The target is a Ner winged helix-turn-helix DNA-binding domain from a BD1-7 clade bacterium, possibly one part of a larger protein: MSKLETTHSPAEDWHPEDIKAEIRKRCGSVAALAQANGYEKPRTFLNVLRMKYPKVEAIIADAIGVPAAEIWPSRYQDPIKIRPLNHRSVA

The starting binder is an antibody Fv, with heavy and light variable domains numbered sequentially along each chain: VH: EVQLVESGGVLVKPGGSLKLSCAASGFTFSNYGMSWVRQTPEKRLEWVATILGYRGLKYYTDDVKGRFTVSRDNARNNLFLQMSHLRSEDTGIYYCSRIDAEIGIDFWGRGTTLTVSS VL: DIQMTQSPTSLSVSVGETVTITCRISENINNDLAWYQQKEGKSPQLLVYAASNLADGVPSRFSGSGSGTQYSLKINSLQSEDFGNYYCQHGYDISSTFGGGTKVEIK

In silico complex, binder last:
């Protein structure tokens, strides 16, 4: 083995241009994907390339066909799971 | 005129299985993520599962993972929830709901009642 | 994980009163919060989305406000048809988490 690498580097996130290219290949444009999901303008979908927004990440991942944790490893390093409200009601 | 009509809710014994259906009309079904949300006898609303519109990525609340499967038939505008190993805690009204990414759940069905009891 | 606390759990009020329901969330949800009304025997219906936008057909006596981690639904001059249950819900992640609900009933 010439080397063994850990995968926790932020540099392992897909490049924003690669994400946009995959969206264009499957949906025609980032704007088309946004409009199909009720966003008149693509701003929220473009902003997710710089800012965490798990719902929009899930929509993009679904459109591309790649898990969000694979596209943005740096955003999914925390083992804390998304939990439904019925698990979180601690009065 | 969006319509969501659930069916299939009945009385089932613990450990049983059941498939719920939701017929959708009045919109382009394949463009929308869809969810199942249940309401407990105590009137709490609990998200159960979501299936997205493009490739059908599926998400589940923790306590139903491995027991429930959400699916969709985009050609027939149907959403499904296949349930197995049912427990008394699964008792409730099951709503089919449409997800608009900007709004959230913008339409709810009428609900179908599942009772899990001996 | 995102936690939501809705308060109060119930209100006993008269027609004409002003009602405020609060939803607190454990982290910033980018105003991705909705309010739902459920009348007895009916399914929930959308009142407010994106914190402050009224859904179509909702009377102007309803308003939503807030940002960050705290949001409110206000009903000015409550009408007899407004009694029922109210729920907040965030859409920041895919889980569609709901508040515990507020029952608004006649005094």
């Amino acid at each position: 083995m010439s080397k063994l690498e850990t995968t926790h580097s932020p540099a392992e996130d897909w490049h924003p241009e690669d994400i946009k290219a995959e969206i264009r290949k499957r949906c025609g444009s980032v704007a088309a994907l946004a409009q199909a999901n009720g966003y008149e303008k693509p701003r929220t979908f473009l902003n997710v390339l710089r800012m965490k927004y798990p719902k929009v990440e899930a929509i993009i991942a679904d459109a591309i066909g790649v898990p969000a944790a694979e596209i943005w490893p740096s955003r999914y390093q925390d083992p804390i799971k998304i939990r439904p409200l019925n698990h979180r009601s601690v009065a | 005129e969006v319509q969501l009509v659930e069916s299939g809710g009945v009385l089932v014994k613990p450990g049983g299985s059941l498939k719920l259906s939701c017929a959708a009309s009045g919109f382009t079904f394949s463009n929308y993520g869809m969810s199942w949300v249940r309401q407990t006898p105590e009137k709490r609303l609990e998200w159960v599962a979501t299936i997205l519109g493009y490739r059908g990525l599926k998400y589940y609340t923790d306590d139903v993972k491995g027991r429930f499967t959400v699916s969709r038939d985009n050609a027939r505008n149907n959403l499904f929830l296949q349930m197995s190993h049912l427990r008394s805690e699964d008792t409730g009204i099951y709503y089919c709901s449409r997800i608009d990414a900007e709004i959230g759940i913008d339409f709810w069905g009428r609900g179908t009642t599942l009772t899990v009891s001996s | 994980d995102i936690q939501m606390t809705q308060s109060p759990t119930s209100l006993s009020v008269s027609v004409g009163e002003t009602v405020t329901i609060t939803c607190r969330i454990s982290e910033n949800i980018n105003n991705d919060l909705a309010w739902y009304q459920q009348k007895e025997g009916k399914s929930p219906q959308l009142l407010v989305y994106a914190a402050s936008n009224l859904a179509d057909g909702v009377p102007s006596r309803f308003s939503g406000s807030g940002s960050g981690t705290q949001y409110s639904l206000k009903i000015n001059s409550l009408q007899s048809e407004d009694f029922g249950n109210y729920y907040c819900q965030h859409g920041y992640d895919i889980s569609s988490t709901f508040g515990g609900g507020t029952k608004v009933e006649i005094k």

The site centers on the target helix running from P54 to I64. The heavy CDR-H2 loop gathers around target D62 and offers it backbone hydrogen bonds, while CDR-H3 lies against target N37 and Y39. The light chain meets target Y53, P54 and A58, and light D32 forms a salt bridge with target K55. All structures and changes in binding described here are computational predictions, and none has been measured. Each mutant is compared with the parent sequence, the best design up to that point.

Heavy Y59R replaces a CDR-H2 tyrosine that only grazes target A58. Affinity is expected to stay about the same, and the mutation is set aside. The arginine finds no lasting partner, although the binder shifts on the target. The position seems to contribute little in this pose.

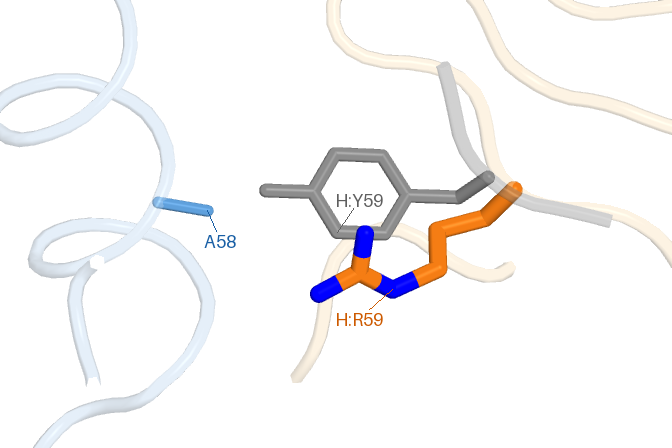
Heavy Y59R near target A58, with the old side chain in gray, the new one in orange and target residues in blue. Each close-up shows one of several predicted models, with close polar atoms joined by dashes; a bond that most other predictions lack is treated as absent in the text.

Heavy E102R reverses a charge in CDR-H3, where the glutamate rests against target Y39. This mutation is expected to enhance affinity and enters the parent sequence. The arginine keeps the Y39 contact, adds one with target G38 and hydrogen-bonds to the G38 backbone, while neighboring heavy A101 loses its backbone bond to target N37 and its side contact with Y39. The likely advantage is that arginine can reach a backbone carbonyl and donate a hydrogen bond, which a charged glutamate cannot do.

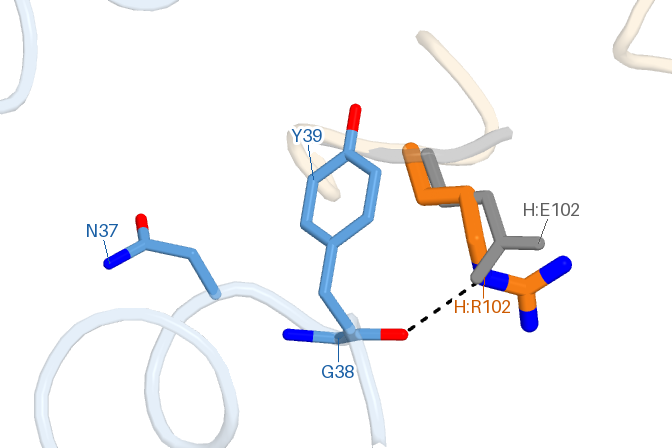
Heavy E102R beside target N37, G38 and Y39.

Heavy Y54F removes the hydroxyl from a tyrosine that touches target D62 and A63 and bonds to D62 through its backbone. No appreciable change in affinity is expected, so the tyrosine stays. Phenylalanine preserves these interactions and also touches target C27, which suggests that the hydroxyl is dispensable.

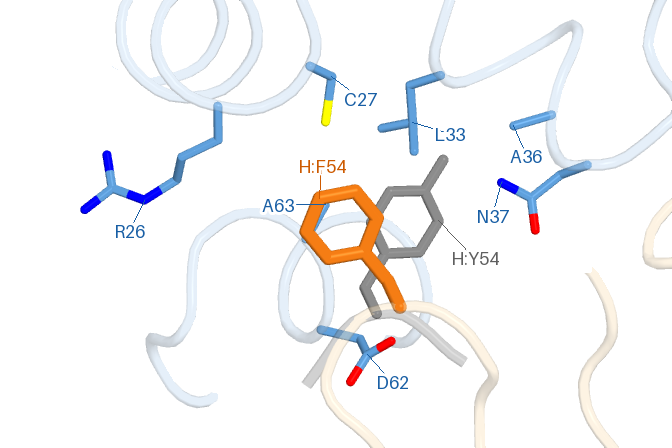
Heavy Y54F among target residues including C27, N37, D62 and A63.

Heavy R55F exchanges a positive side chain for an aromatic one. The arginine lies along target D62, I64 and G65 and hydrogen-bonds to the A63 backbone, but it also sits close to target R26. The mutant is expected to enhance affinity and becomes the parent sequence. Phenylalanine gives up the A63 bond and the I64 contact, stays against D62 and G65, and adds a bond between its own backbone and that of D62. Relief of repulsion from R26 probably helps, as may a flat ring lying over the end of the helix.

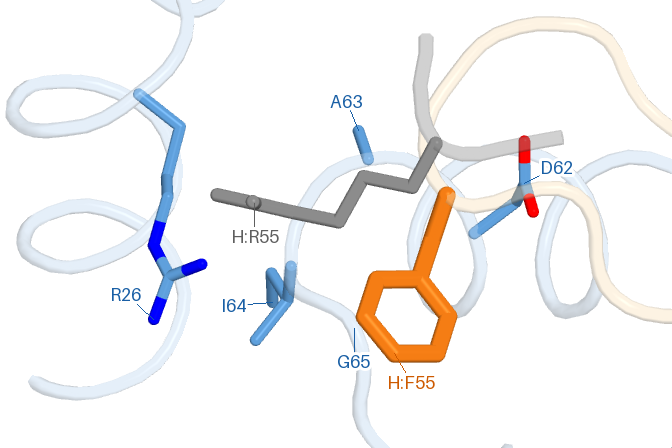
Heavy R55F with target R26 and the stretch from D62 to G65.

Heavy L57F enlarges a leucine that contacts target A61 and D62 and makes a backbone hydrogen bond to D62. The substitution is expected to enhance affinity and is carried forward. The ring keeps those interactions and extends across target G65, V66 and P67 to P84 and H87 in the C-terminal tail. Heavy F55 and K58 also pick up tail contacts. Phenylalanine appears to cover a largely nonpolar surface beyond the helix that leucine cannot reach.

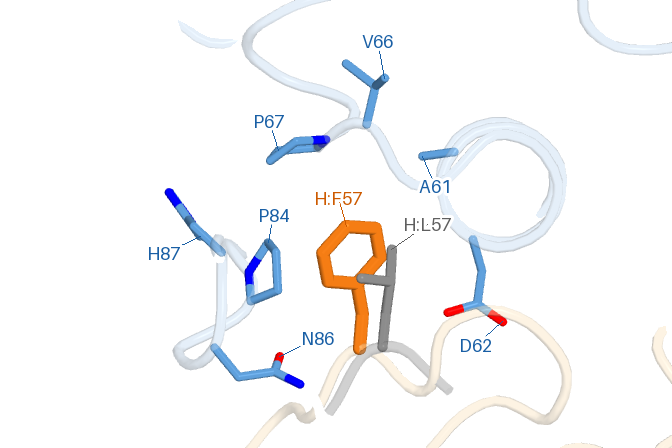
Heavy L57F with target A61, D62, V66, P67 and tail residues P84, N86 and H87.

Heavy G104D places a carboxylate in CDR-H3, at a glycine with no persistent target contact. It is expected to leave affinity essentially unchanged and is not retained. The aspartate does form a salt bridge with target K55, while light I94 loses touch with target A58. Since light D32 already pairs with that lysine, a second acid may gain only enough to repay the cost of shedding water.

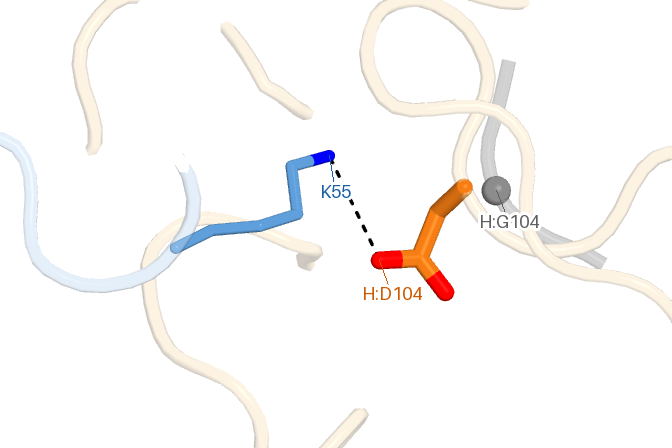
Heavy G104D next to target K55.

Heavy Y54H puts a smaller, more polar ring in place of the tyrosine, which in the current parent sequence touches target L33, D62 and A63 and hydrogen-bonds to N37. The expected affinity is about the same, and tyrosine again remains. Histidine loses L33 and N37 but keeps the D62 and A63 contacts and the backbone bond to D62. All three rings share these features, so they are probably the useful part of the position.

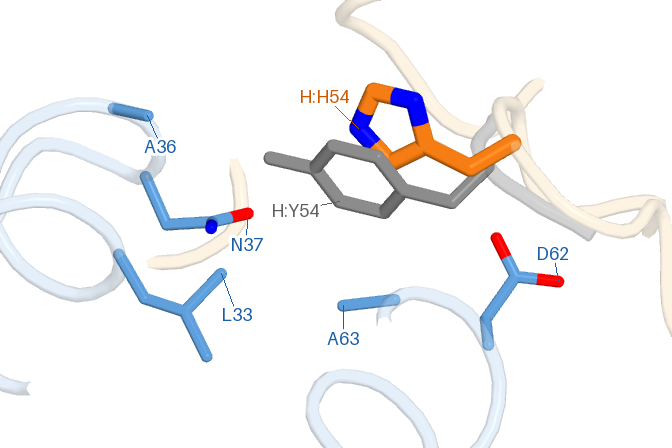
Heavy Y54H with target L33, A36, N37, D62 and A63.

Heavy L52Y introduces a large aromatic side chain where leucine sits against target A58 and D62. This mutant is expected to reduce affinity sharply and is discarded. Tyrosine touches the same residues, but adjacent heavy G53 loses its backbone hydrogen bond to D62. A plausible reading is that the ring is too bulky for this close approach to the helix and disturbs the loop around the aspartate.

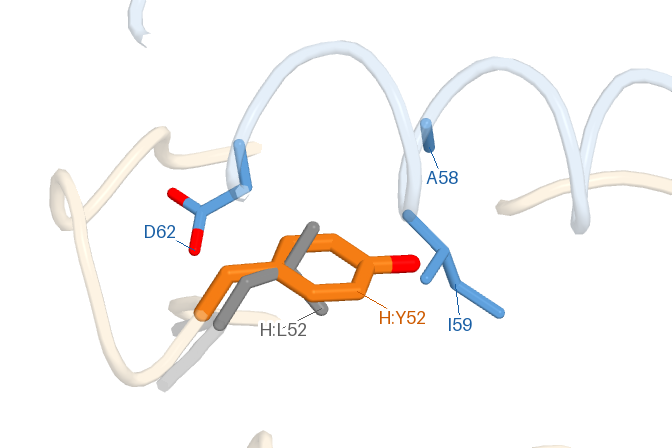
Heavy L52Y facing target A58, I59 and D62.

Heavy F57E substitutes an acid for the ring that spans target A61, D62, G65 through P67 and part of the tail. The change is expected to reduce affinity, so phenylalanine is kept. Glutamate contacts only D62, and the backbone bond from heavy G53 to that residue disappears. The mutant probably suffers both from uncovering the nonpolar surface and from bringing two carboxylates together.

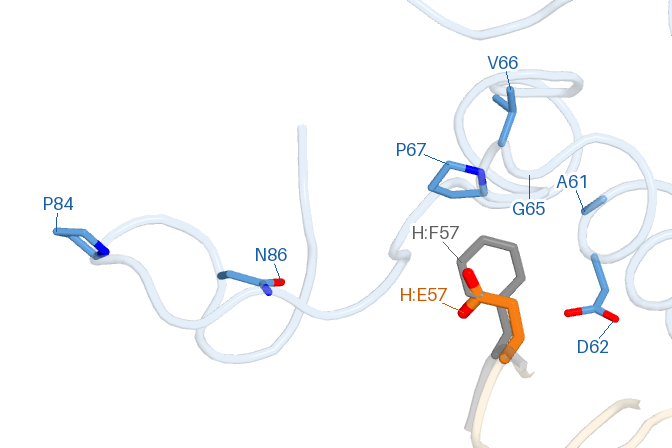
Heavy F57E with target A61, D62, G65, V66, P67 and P84.

Heavy Y59W enlarges a tyrosine that now lies against target I82, R83 and P84 in the tail. Little change in affinity is expected, and the parent sequence stands. Tryptophan touches target A58 instead of the tail. Together with the arginine mutant, this suggests a tolerant position whose tail contacts are worth little.

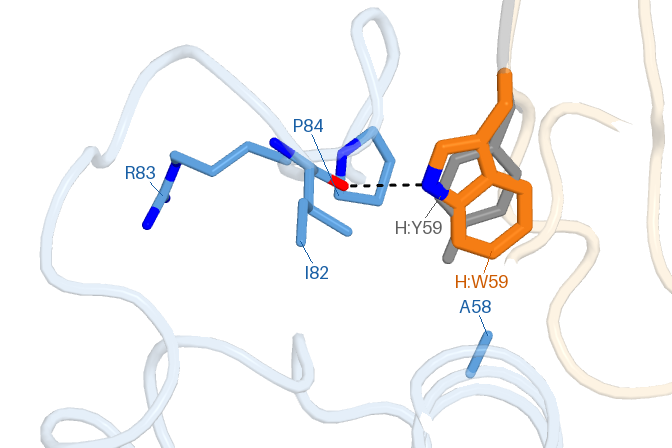
Heavy Y59W with target A58, I82, R83 and P84.

Light Y92L alters a CDR-L3 tyrosine that rests on target Y53 and P54 and shares a backbone hydrogen bond with target K55. The mutation is expected to reduce affinity and is dropped. Leucine keeps all of these interactions, although light D93 loses its contact with P54 and heavy F55 loses the tail. A branched side chain may fit this surface less well, but the contacts offer no clear explanation.

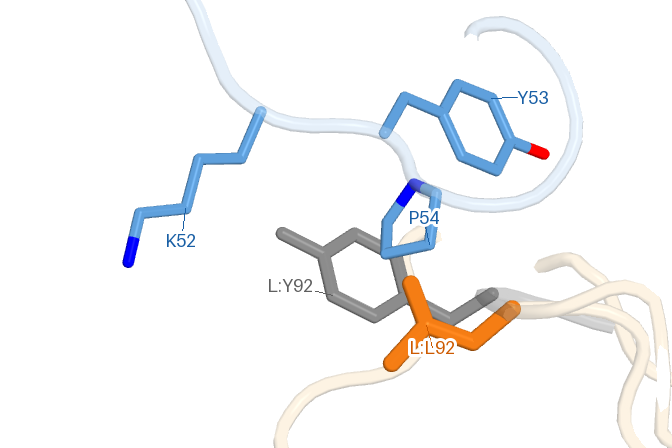
Light Y92L beside target K52, Y53 and P54.

Light I94S replaces an isoleucine in contact with target A58 by a small polar residue. Affinity is expected to hold roughly steady, and the mutation is not adopted. Serine hardly reaches A58, and heavy F55 and F57 lose some tail contacts. The isoleucine's contact thus appears to be a minor one.

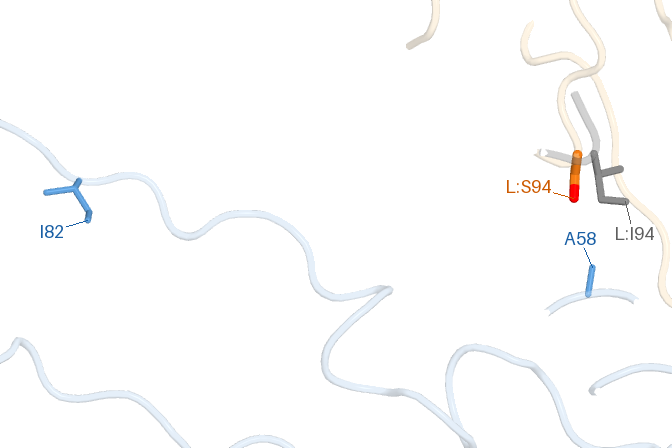
Light I94S with target A58 and I82.

Heavy F57W tests a larger ring on the surface formed by target A61, D62 and G65 through P67, where phenylalanine also makes a backbone bond to D62. It is expected to reduce affinity, leaving phenylalanine in place. Tryptophan covers much of the same area and hydrogen-bonds to the target A61 backbone, but its own backbone bond to D62 is gone. The position seems to need enough nonpolar bulk to reach P67, yet not so much that the loop is displaced.

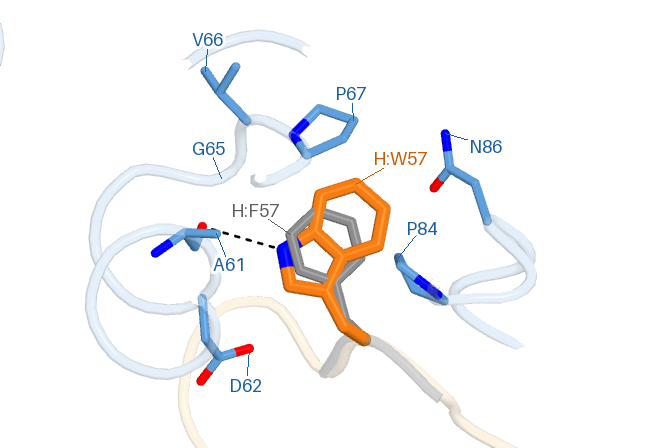
Heavy F57W with target A61, D62, G65, V66, P67, P84 and N86.

Heavy G56A adds a methyl group to a glycine whose backbone hydrogen-bonds to target D62 and N86. The mutant is expected to bind about as well as the parent sequence and is not carried forward. The D62 bond survives and the N86 bond does not. The binder shifts, with heavy F55 trading the tail for target R26 and I64, so the loop apparently accommodates the methyl at little net cost.

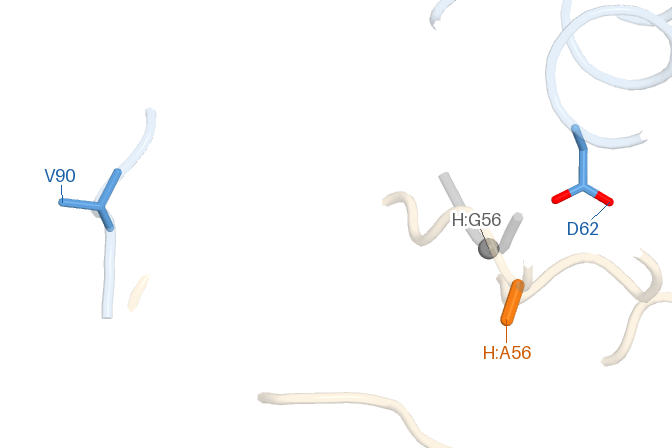
Heavy G56A with target D62 and V90.

Heavy G53L gives a side chain to another CDR-H2 glycine, whose only interaction is a backbone hydrogen bond to target D62. This mutation is expected to enhance affinity and joins the parent sequence. Leucine keeps the bond and makes no new target contact of its own, while heavy F55 leaves the tail and settles against target A63 and I64. The benefit may be indirect, with leucine restricting the loop to a shape that suits the helix, though the contacts alone cannot establish this.

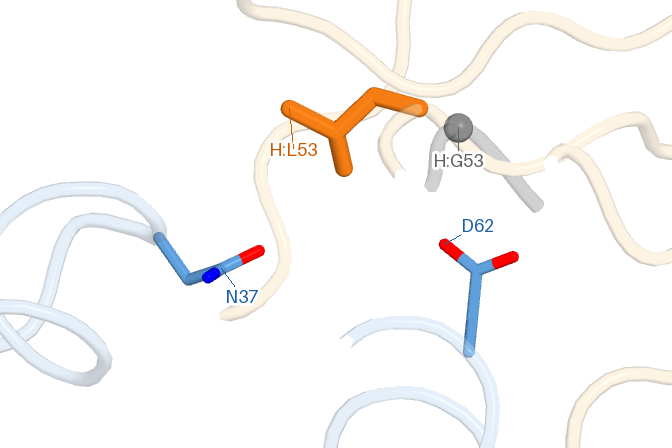
Heavy G53L with target N37 and D62.

Light Y92K puts a long, positive side chain in place of the tyrosine lying on target Y53 and P54. Affinity is expected to be about unchanged, and tyrosine is retained. Lysine preserves both contacts and the backbone bond with target K55. An aromatic ring therefore seems unnecessary here. A flexible chain may follow the surface better than branched leucine, but both touch the same residues, and the difference remains uncertain.

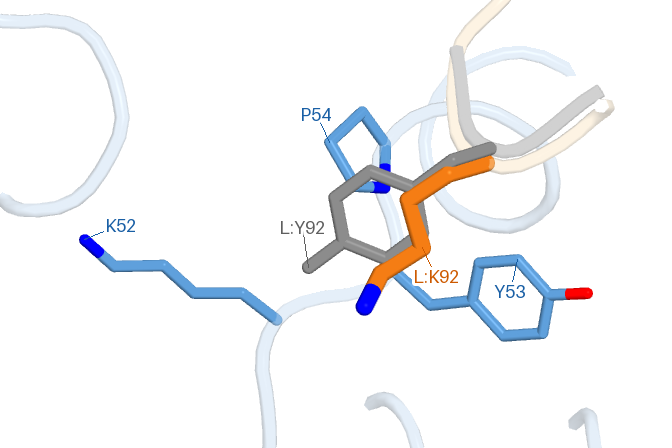
Light Y92K beside target K52, Y53 and P54.

The best design overall is heavy G53L/R55F/L57F/E102R with the light chain unchanged. Its interface is predicted with confidence, and the mutations together are expected to enhance affinity greatly over the starting binder: VH: EVQLVESGGVLVKPGGSLKLSCAASGFTFSNYGMSWVRQTPEKRLEWVATILLYFGFKYYTDDVKGRFTVSRDNARNNLFLQMSHLRSEDTGIYYCSRIDARIGIDFWGRGTTLTVSS VL: DIQMTQSPTSLSVSVGETVTITCRISENINNDLAWYQQKEGKSPQLLVYAASNLADGVPSRFSGSGSGTQYSLKINSLQSEDFGNYYCQHGYDISSTFGGGTKVEIK

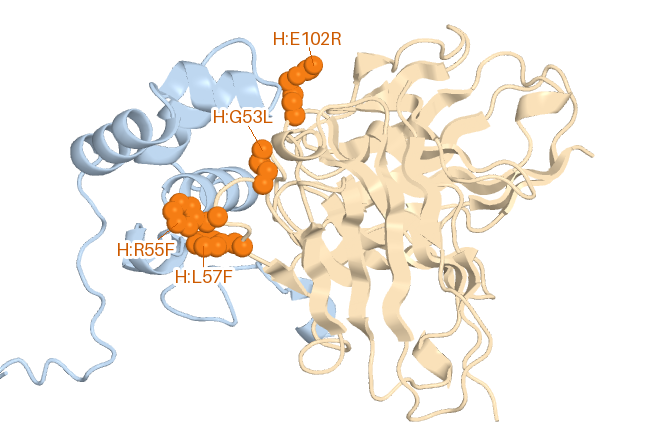
The final complex, with the target in pale blue, the binder in pale orange and the side chains that differ from the start as orange spheres.

The predictions favor a binder that surrounds target D62 with backbone hydrogen bonds from heavy positions 53 through 57 and covers the neighboring surface with well-sized nonpolar side chains. That means leucine rather than a bulky tyrosine at heavy 52, leucine at heavy 53, and phenylalanine at heavy 55 and 57, reaching across target G65 to P67. Heavy 54 accepts any of the rings tried. At heavy 102, arginine is favored over glutamate, probably as a donor to the target G38 backbone. The light chain holds target Y53, P54 and K55 through its D32 and through position 92, where tyrosine and lysine serve about equally and leucine less well.

The predictions argue against a positive charge at heavy 55 near target R26, an acid or tryptophan at heavy 57, and added bulk that costs the loop a bond to D62. A second salt bridge to target K55 brings no clear predicted gain. Contacts with the target's tail come and go and are absent from the final design, so the helix and its adjoining loops appear to be the more dependable surface.